# Shaping a minibinder against dephospho-CoA kinase

The target was dephospho-CoA kinase from Spiroplasma, the enzyme that catalyzes the last step of coenzyme A synthesis. Its largely helical binding site mixed hydrophobic patches with charged and polar side chains, and faced a 65-residue, three-helix minibinder.

Target sequence: MIIGIYGYIGSGKTTASQYLVEKYQFQYINADLFAKECMQNPVVINYLRKKYDNVVNENNQINKEILRDIIFNNQLDNHDLNAVVWPLVENQTMQLLKQYHNSNVIIEAVTLNTFKIKFDYKIFITAPKKVLYTRVFERDGKSKNQTKNIIKIQKQLFGKNPHKITIHTTKEKEILYNKLDKVMTKILKES

Starting binder: MMTPLEILKNIVSSARSISKKNGLSDNEEIVLIVRYMFIFMWFNDLESGDLDDVMDEISEIMESE

Here is the predicted structure of the unmutated complex.
């Protein structure tokens, strides 16, 4: 069973994911981390070696300074690099899901809703904006404006998800845990 | 040598240029910006804990441009 979890900054999505991993023994994938790992993928290394003479050394190491100058001075080179990397991110996620084929899996990613993965369920974690602003300030010291800036990007990325399960959080983790247990009781009854 | 802020400005402008040329939606455009942001984070050895600060900076740039 594959569950996607996403939500606004300060909503408690990380707390929700940790609870499900610990209590229900889910495997956990943060697909955002794979972009950095995929930069070391042989497909990317071979692409860079073929396209540029001086970017990859004899030990298959990328010269970041040379590559940075190329891709941030030429928007087509940056676009083309991303077009190689991002299919590998999704493929690495799919391969790890095959490895976990007998396990329940939670996936988190900033761009979760762009993945072609067939999720069994998606859980959206949210709260009223004033609650989000207070939590983020108390946790990280970020201003309301900084939190609004991040929420703007997240809202655009999330898009419409008509089949999502929505959980509204409060200050108390026990209320979140009880809501998650109710959701999991229903989900496990259906599987 | 470009500063991190100059690179983030370039990311936003580059993604917007590609978006205009290809007639992308607002959602498709923000996906490009965020994807370019992750590669930027690789260049600067930034970790997942830095993500919120980078997204805040990108949002500020998007508002000013």
């Amino acid at each position: 069973m594959i569950i996607g979890i996403y939500g606004y900054i300060g909503s408690g999505k990380t707390t929700a994911s940790q609870y499900l991993v610990e209590k229900y023994q889910f495997q956990y994938i943060n697909a955002d981390l794979f972009a950095k790992e995929c930069m070391q993928n042989p497909v990317v290394i071979n692409y860079l070696r073929k396209k540029y003479d001086n970017v990859v050394n004899e030990n298959n190491q990328i010269n970041k300074e040379i590559l940075r100058d190329i891709i941030f001075n030429n928007q087509l080179d940056n676009h083309d690099l991303n077009a190689v990397v991002w299919p590998l991110v999704e493929n690495q996620t799919m391969q790890l899901l095959k490895q976990y084929h007998n396990s329940n899996v939670i996936i988190e990613a900033v761009t979760l809703n762009t993945f072609k993965i067939k999720f069994d369920y998606k859980i959206f974690i949210t709260a009223p904006k004033k609650v989000l602003y207070t939590r983020v300030f108390e946790r990280d010291g970020k201003s309301k404006n900084q939190t609004k800036n991040i929420i703007k990007i997240q809202k655009q990325l999330f898009g419409k998800n008509p089949h999502k399960i929505t959980i509204h959080t409060t200050k108390e983790k026990e209320i979140l845990y009880n809501k998650l247990d109710k959701v999991m009781t229903k989900i496990l009854k259906e599987s | 040598m470009m500063t991190p802020l100059e690179i983030l400005k370039n990311i936003v402008s580059s993604a917007r240029s590609i978006s205009k040329k290809n007639g992308l939606s607002d959602n498709e455009e923000i996906v490009l910006i965020v994807r370019y942001m992750f590669i930027f984070m690789w260049f600067n050895d930034l970790e997942s804990g830095d993500l919120d600060d980078v997204m805040d900076e990108i949002s500020e740039i998007m508002e000013s441009e």

Every structure and outcome here came from computation, with nothing measured at the bench.

## The outer helices and the central contacts

Given I7Q/D56Q, the model expected improved binding, and this mutant became the running best. Binder Q7 rested against target R68 and F72, as isoleucine had. The longer, neutral Q56 traded hydrogen bonds with target Q146 and N149 for one with K142, while still packing against Q146 and I150. Either edit could have supplied the gain.

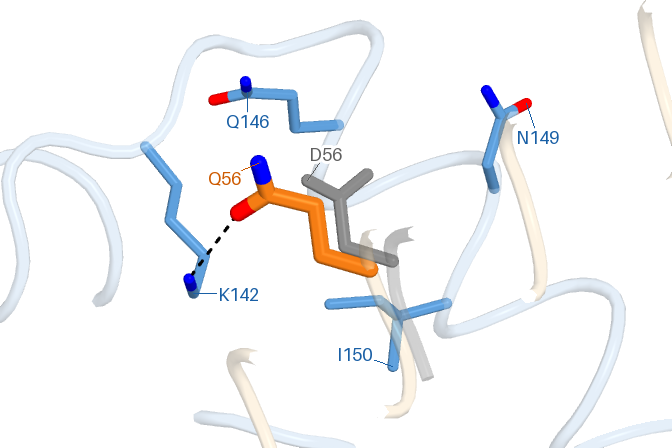
D56Q near target K142, Q146, N149 and I150, with the old side chain gray, the new one orange and target residues blue. Throughout, dashed lines are the polar contacts of just the one model drawn; some don't hold up in repeat predictions, and the text doesn't count them.

With I39Y/Q56T, the modelled complex seemed more loosely bound. Binder Y39 added hydrogen bonds to target N82 and W86, but nearby binder Y36 lost hold of target H79, perhaps displaced by the added bulk. The shorter T56 also gave up target K142 and I150. Both edits were dropped.

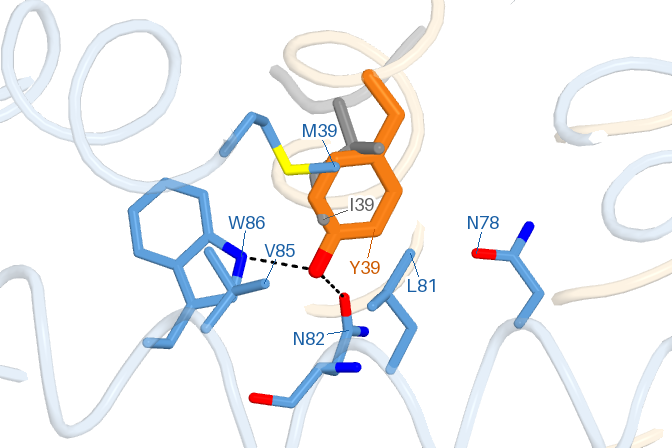
I39Y beside target M39, L81, N82, V85 and W86.

The N27S/S48D mutant was predicted to associate about as readily as the running best. Binder S27 kept the hydrogen bond to target Q156's backbone and also bonded its side chain, while D48 leaned on target L33. These additions brought no clear benefit, and neither edit was kept.

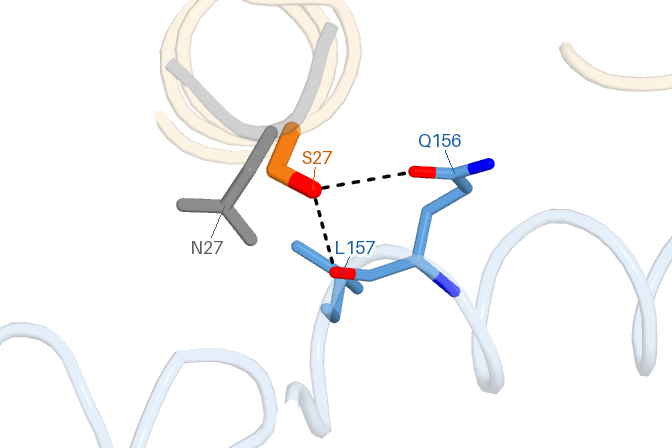
N27S beside target Q156 and L157.

For S14Q/R35M/W42D/S48L, expected binding fell sharply, and the model could not place the binder reliably. Binder W42 had nestled among target K36, M39, I62, K64 and L67, a surface that a small, charged aspartate could hardly cover. Binder R35 had touched target W86 and hydrogen-bonded to T114. Both were plausible losses, though the four rejected edits could not be separated.

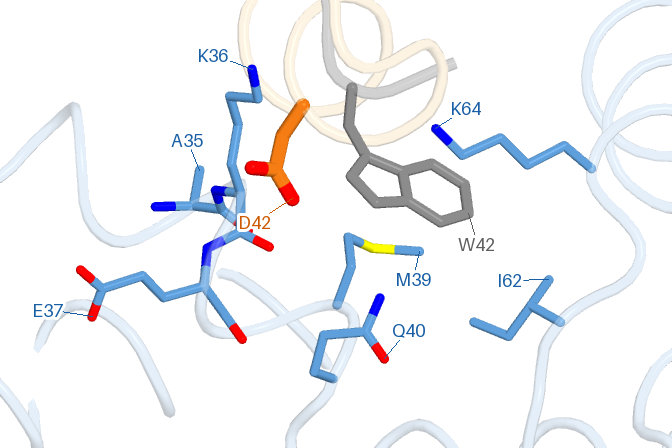
W42D laid onto the earlier design's pose, near target K36, M39, I62 and K64.

## The surface from L67 to W86

With M2L/F43L, the predicted complex seemed just as tightly bound, so the running best stood. Binder L2 covered target F72 as methionine had. L43 retained the phenylalanine's packing against target L67, R68, I71 and F72, suggesting that this patch did not require an aromatic ring.

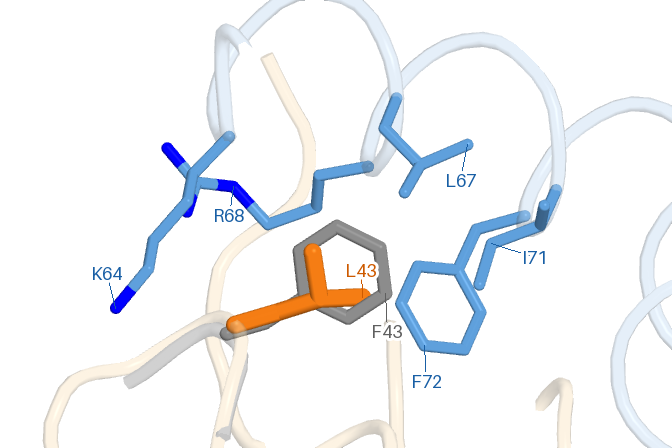
F43L among target K64, L67, R68, I71 and F72.

The M2L/N10S/S14T/I39V mutant was predicted to associate more readily, and all four edits were carried forward. Binder L2 and S10 preserved the contacts with target F72, and T14 stayed against Q75. The smaller V39 only grazed target M39 and V85, where isoleucine had packed. Elsewhere, hydrogen bonds appeared from binder S13 to target Q75 and from binder R35's backbone to target W86. The binder may have settled more comfortably, but no single edit could claim the credit.

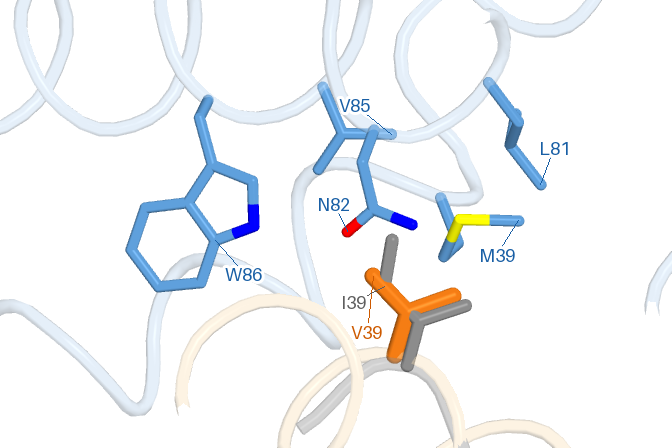
I39V facing target M39, L81, N82, V85 and W86.

Given F43W/D52V, the model expected greatly diminished binding. Binder W43 additionally reached target L81, but binder F40 lost target F72 and binder S17 lost target Q75, possibly through crowding. Valine at binder position 52 removed a like-charge pairing with target D140, yet also sacrificed a salt bridge to R139. The pair was discarded.

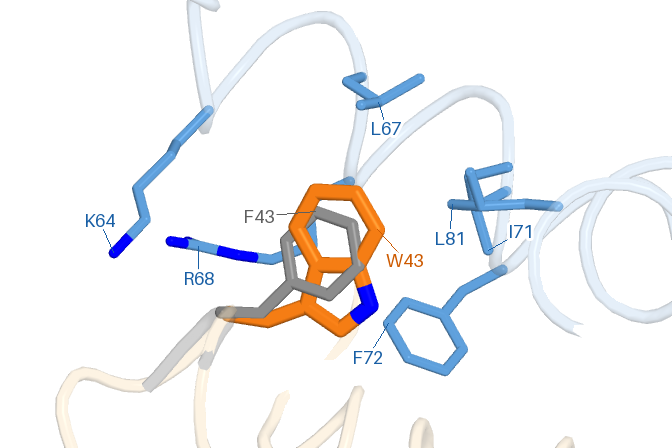
F43W among target L67, R68, I71, F72 and L81.

With Q7S/I18Y/Y36A/S59D, the modelled complex seemed far looser, and the mutant was rejected. Shrinking binder Y36 to alanine removed its hydrogen bond to target H79 and its packing on H79 and N82, while binder S7 fell short of target R68. Binder Y18 bonded H79 instead, and D59 added contact with target I153, but these apparently could not compensate.

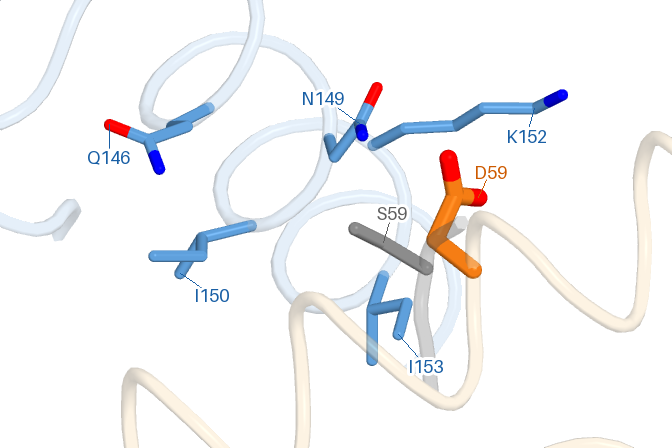
S59D near target Q146, N149, I150, K152 and I153.

The M1S/F43L mutant was predicted to associate as readily as the running best, which stayed in place. The binder's first residue merely brushed the target in either form. Binder L43 again covered the phenylalanine's patch and also touched target K64.

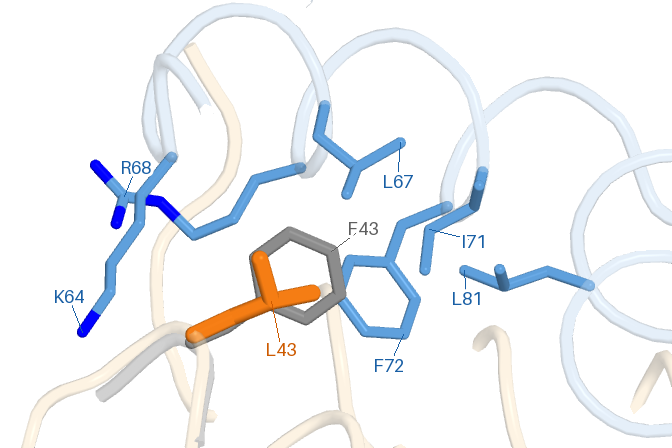
F43L facing target K64, L67, R68, I71, F72 and L81.

Given F43L/S48D, expected binding was essentially unaltered, and neither edit was adopted. Binder L43 made the same contacts as in the previous mutant, and D48 sat against target L33 as serine now did. Binder Q7 slipped off target R68 in both mutants without evident cost.

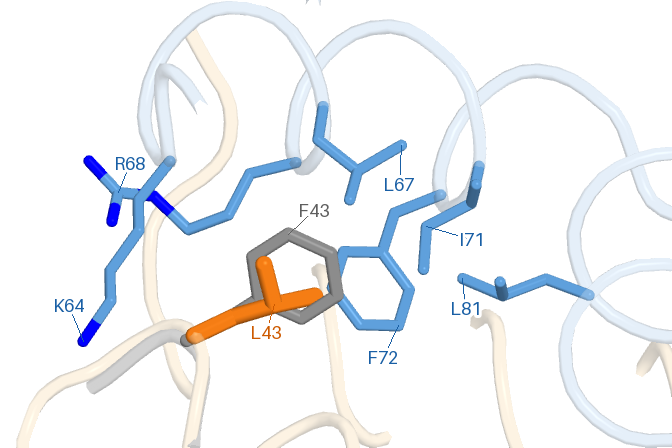
F43L against the target patch formed by K64, L67, R68, I71, F72 and L81.

## Around D32, L33 and K64

With I18V/F38E/D45Q/L46E, the predicted complex seemed more loosely bound. Binder F38 had packed against target D32, W86 and V110; glutamate lost V110 and put a negative charge beside D32, probably causing repulsion. Binder Q45 gave up the salt bridge to target K64, and E46 lost a backbone hydrogen bond to target K36. Binder V18 still touched target H79. None of these edits was retained.

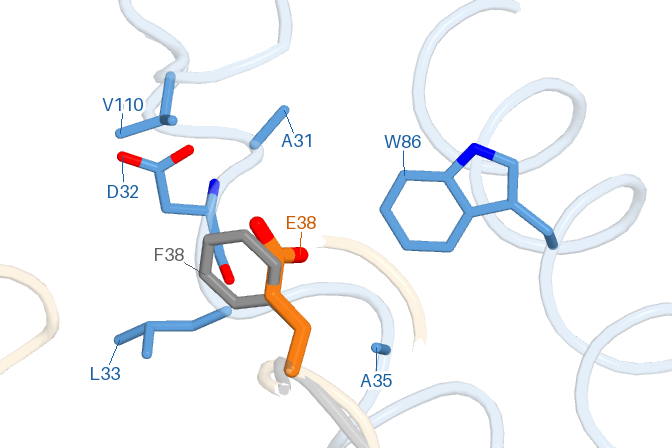
F38E near target D32, L33, A35, W86 and V110.

The M1S/S48D mutant was predicted to associate about as readily as the running best and did not replace it. Binder residue 1 remained almost free of the target, and D48 kept serine's contact with target L33. Both positions appeared indifferent to these polar swaps.

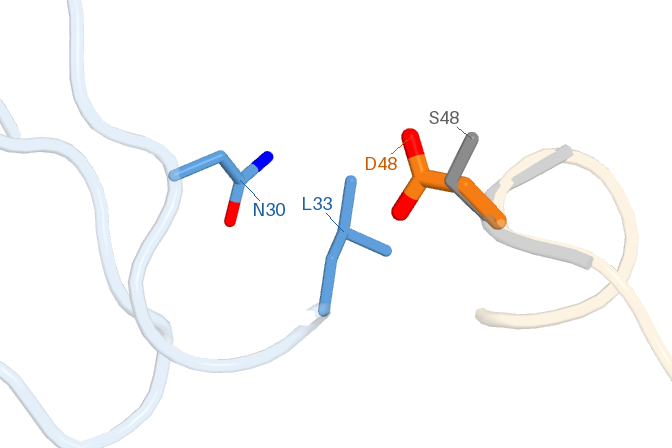
S48D beside target N30 and L33.

Given Q7E/N27W/R35L/W42Q, the model expected much weaker binding and found no dependable arrangement for the complex. The edits removed binder W42's broad packing surface and R35's ability to hydrogen-bond with target T114, and put a bulky ring where binder N27 had bonded target Q156. Like the earlier mutant that could not be placed, this rejected one replaced both R35 and W42, implicating them without isolating either.

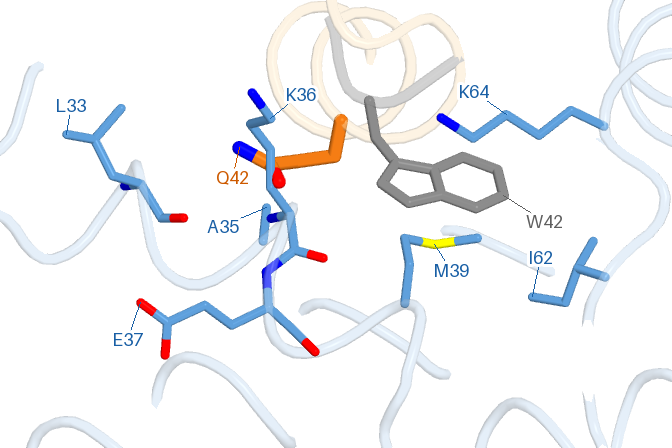
W42Q laid onto the earlier design's pose, near target K36, M39, I62 and K64.

With D26A/D45F, the modelled complex seemed far more loosely bound, so both edits were left behind. Binder F45 lay against target K64 but could not form aspartate's salt bridge. At the other end of the binder's second helix, A26 lost a backbone hydrogen bond to target Q156. Together, these losses may have unsettled both ends of that helix.

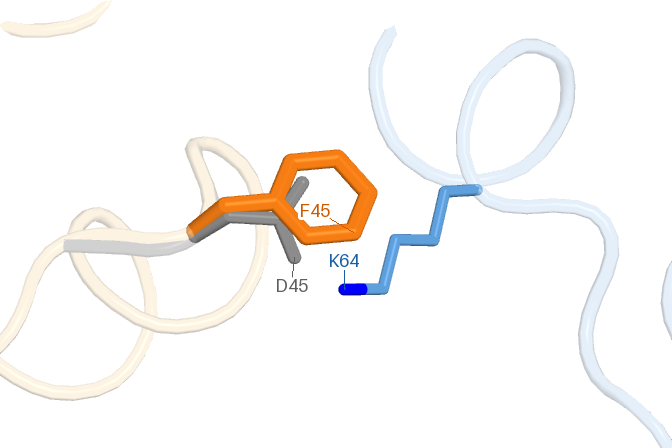
D45F beside target K64.

## The F72 and H79 face

The I18V/F43Y mutant was predicted to associate less readily and was not kept. Binder V18 and Y43 touched the same target residues as their predecessors, so their own contacts did not explain the decline. However, binder S10 lost target F72 and binder S17 lost target Q75, suggesting that the first helix had shifted.

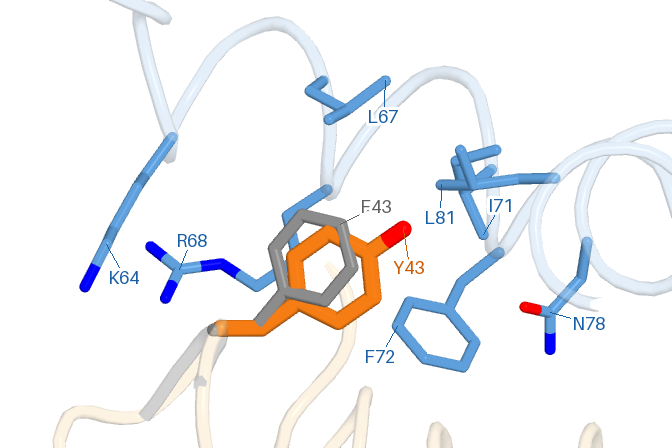
F43Y among target L67, R68, I71, F72, N78 and L81.

## The interface as a whole

The overall best design carried M2L/I7Q/N10S/S14T/I39V/D56Q. It was predicted to bind better than the starting design, with a confidently modelled interface.

Final binder: MLTPLEQLKSIVSTARSISKKNGLSDNEEIVLIVRYMFVFMWFNDLESGDLDDVMQEISEIMESE

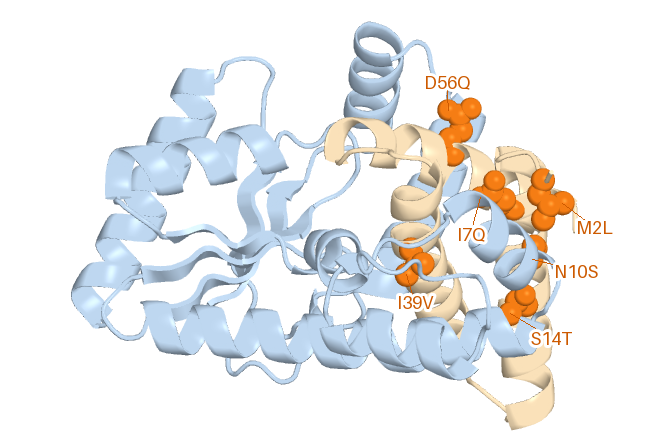
The whole final complex, with the target pale blue, the binder pale orange and side chains that differ from the start shown as orange spheres.

The predictions favored a hydrophobic center on the binder's second helix, although grouped edits left individual contributions uncertain. Binder F38 met target W86 and V110, W42 covered target M39 and I62, and Y36 both packed against and hydrogen-bonded to target H79, with binder R35 reaching target W86 and T114. Binder position 43 suited phenylalanine or leucine against target I71 and F72, and position 39 accommodated a small valine.

Around that center, the favored design kept polar partners: binder D45 for target K64, D52 for R139, Q56 for K142, and D26 and N27 for the backbone region at Q156. Small hydroxyl-bearing residues on the binder's first helix lined target F72 and Q75, while binder positions 1 and 48 tolerated the polar swaps tried.

The predictions argued against mutants that replaced binder R35 and W42, stripped away Y36, placed an acid beside target D32, or surrendered the salt bridges to target K64 or R139. They also disfavored those with tyrosine at binder position 39, or tyrosine or tryptophan at 43, even when the larger side chain reached more of the target.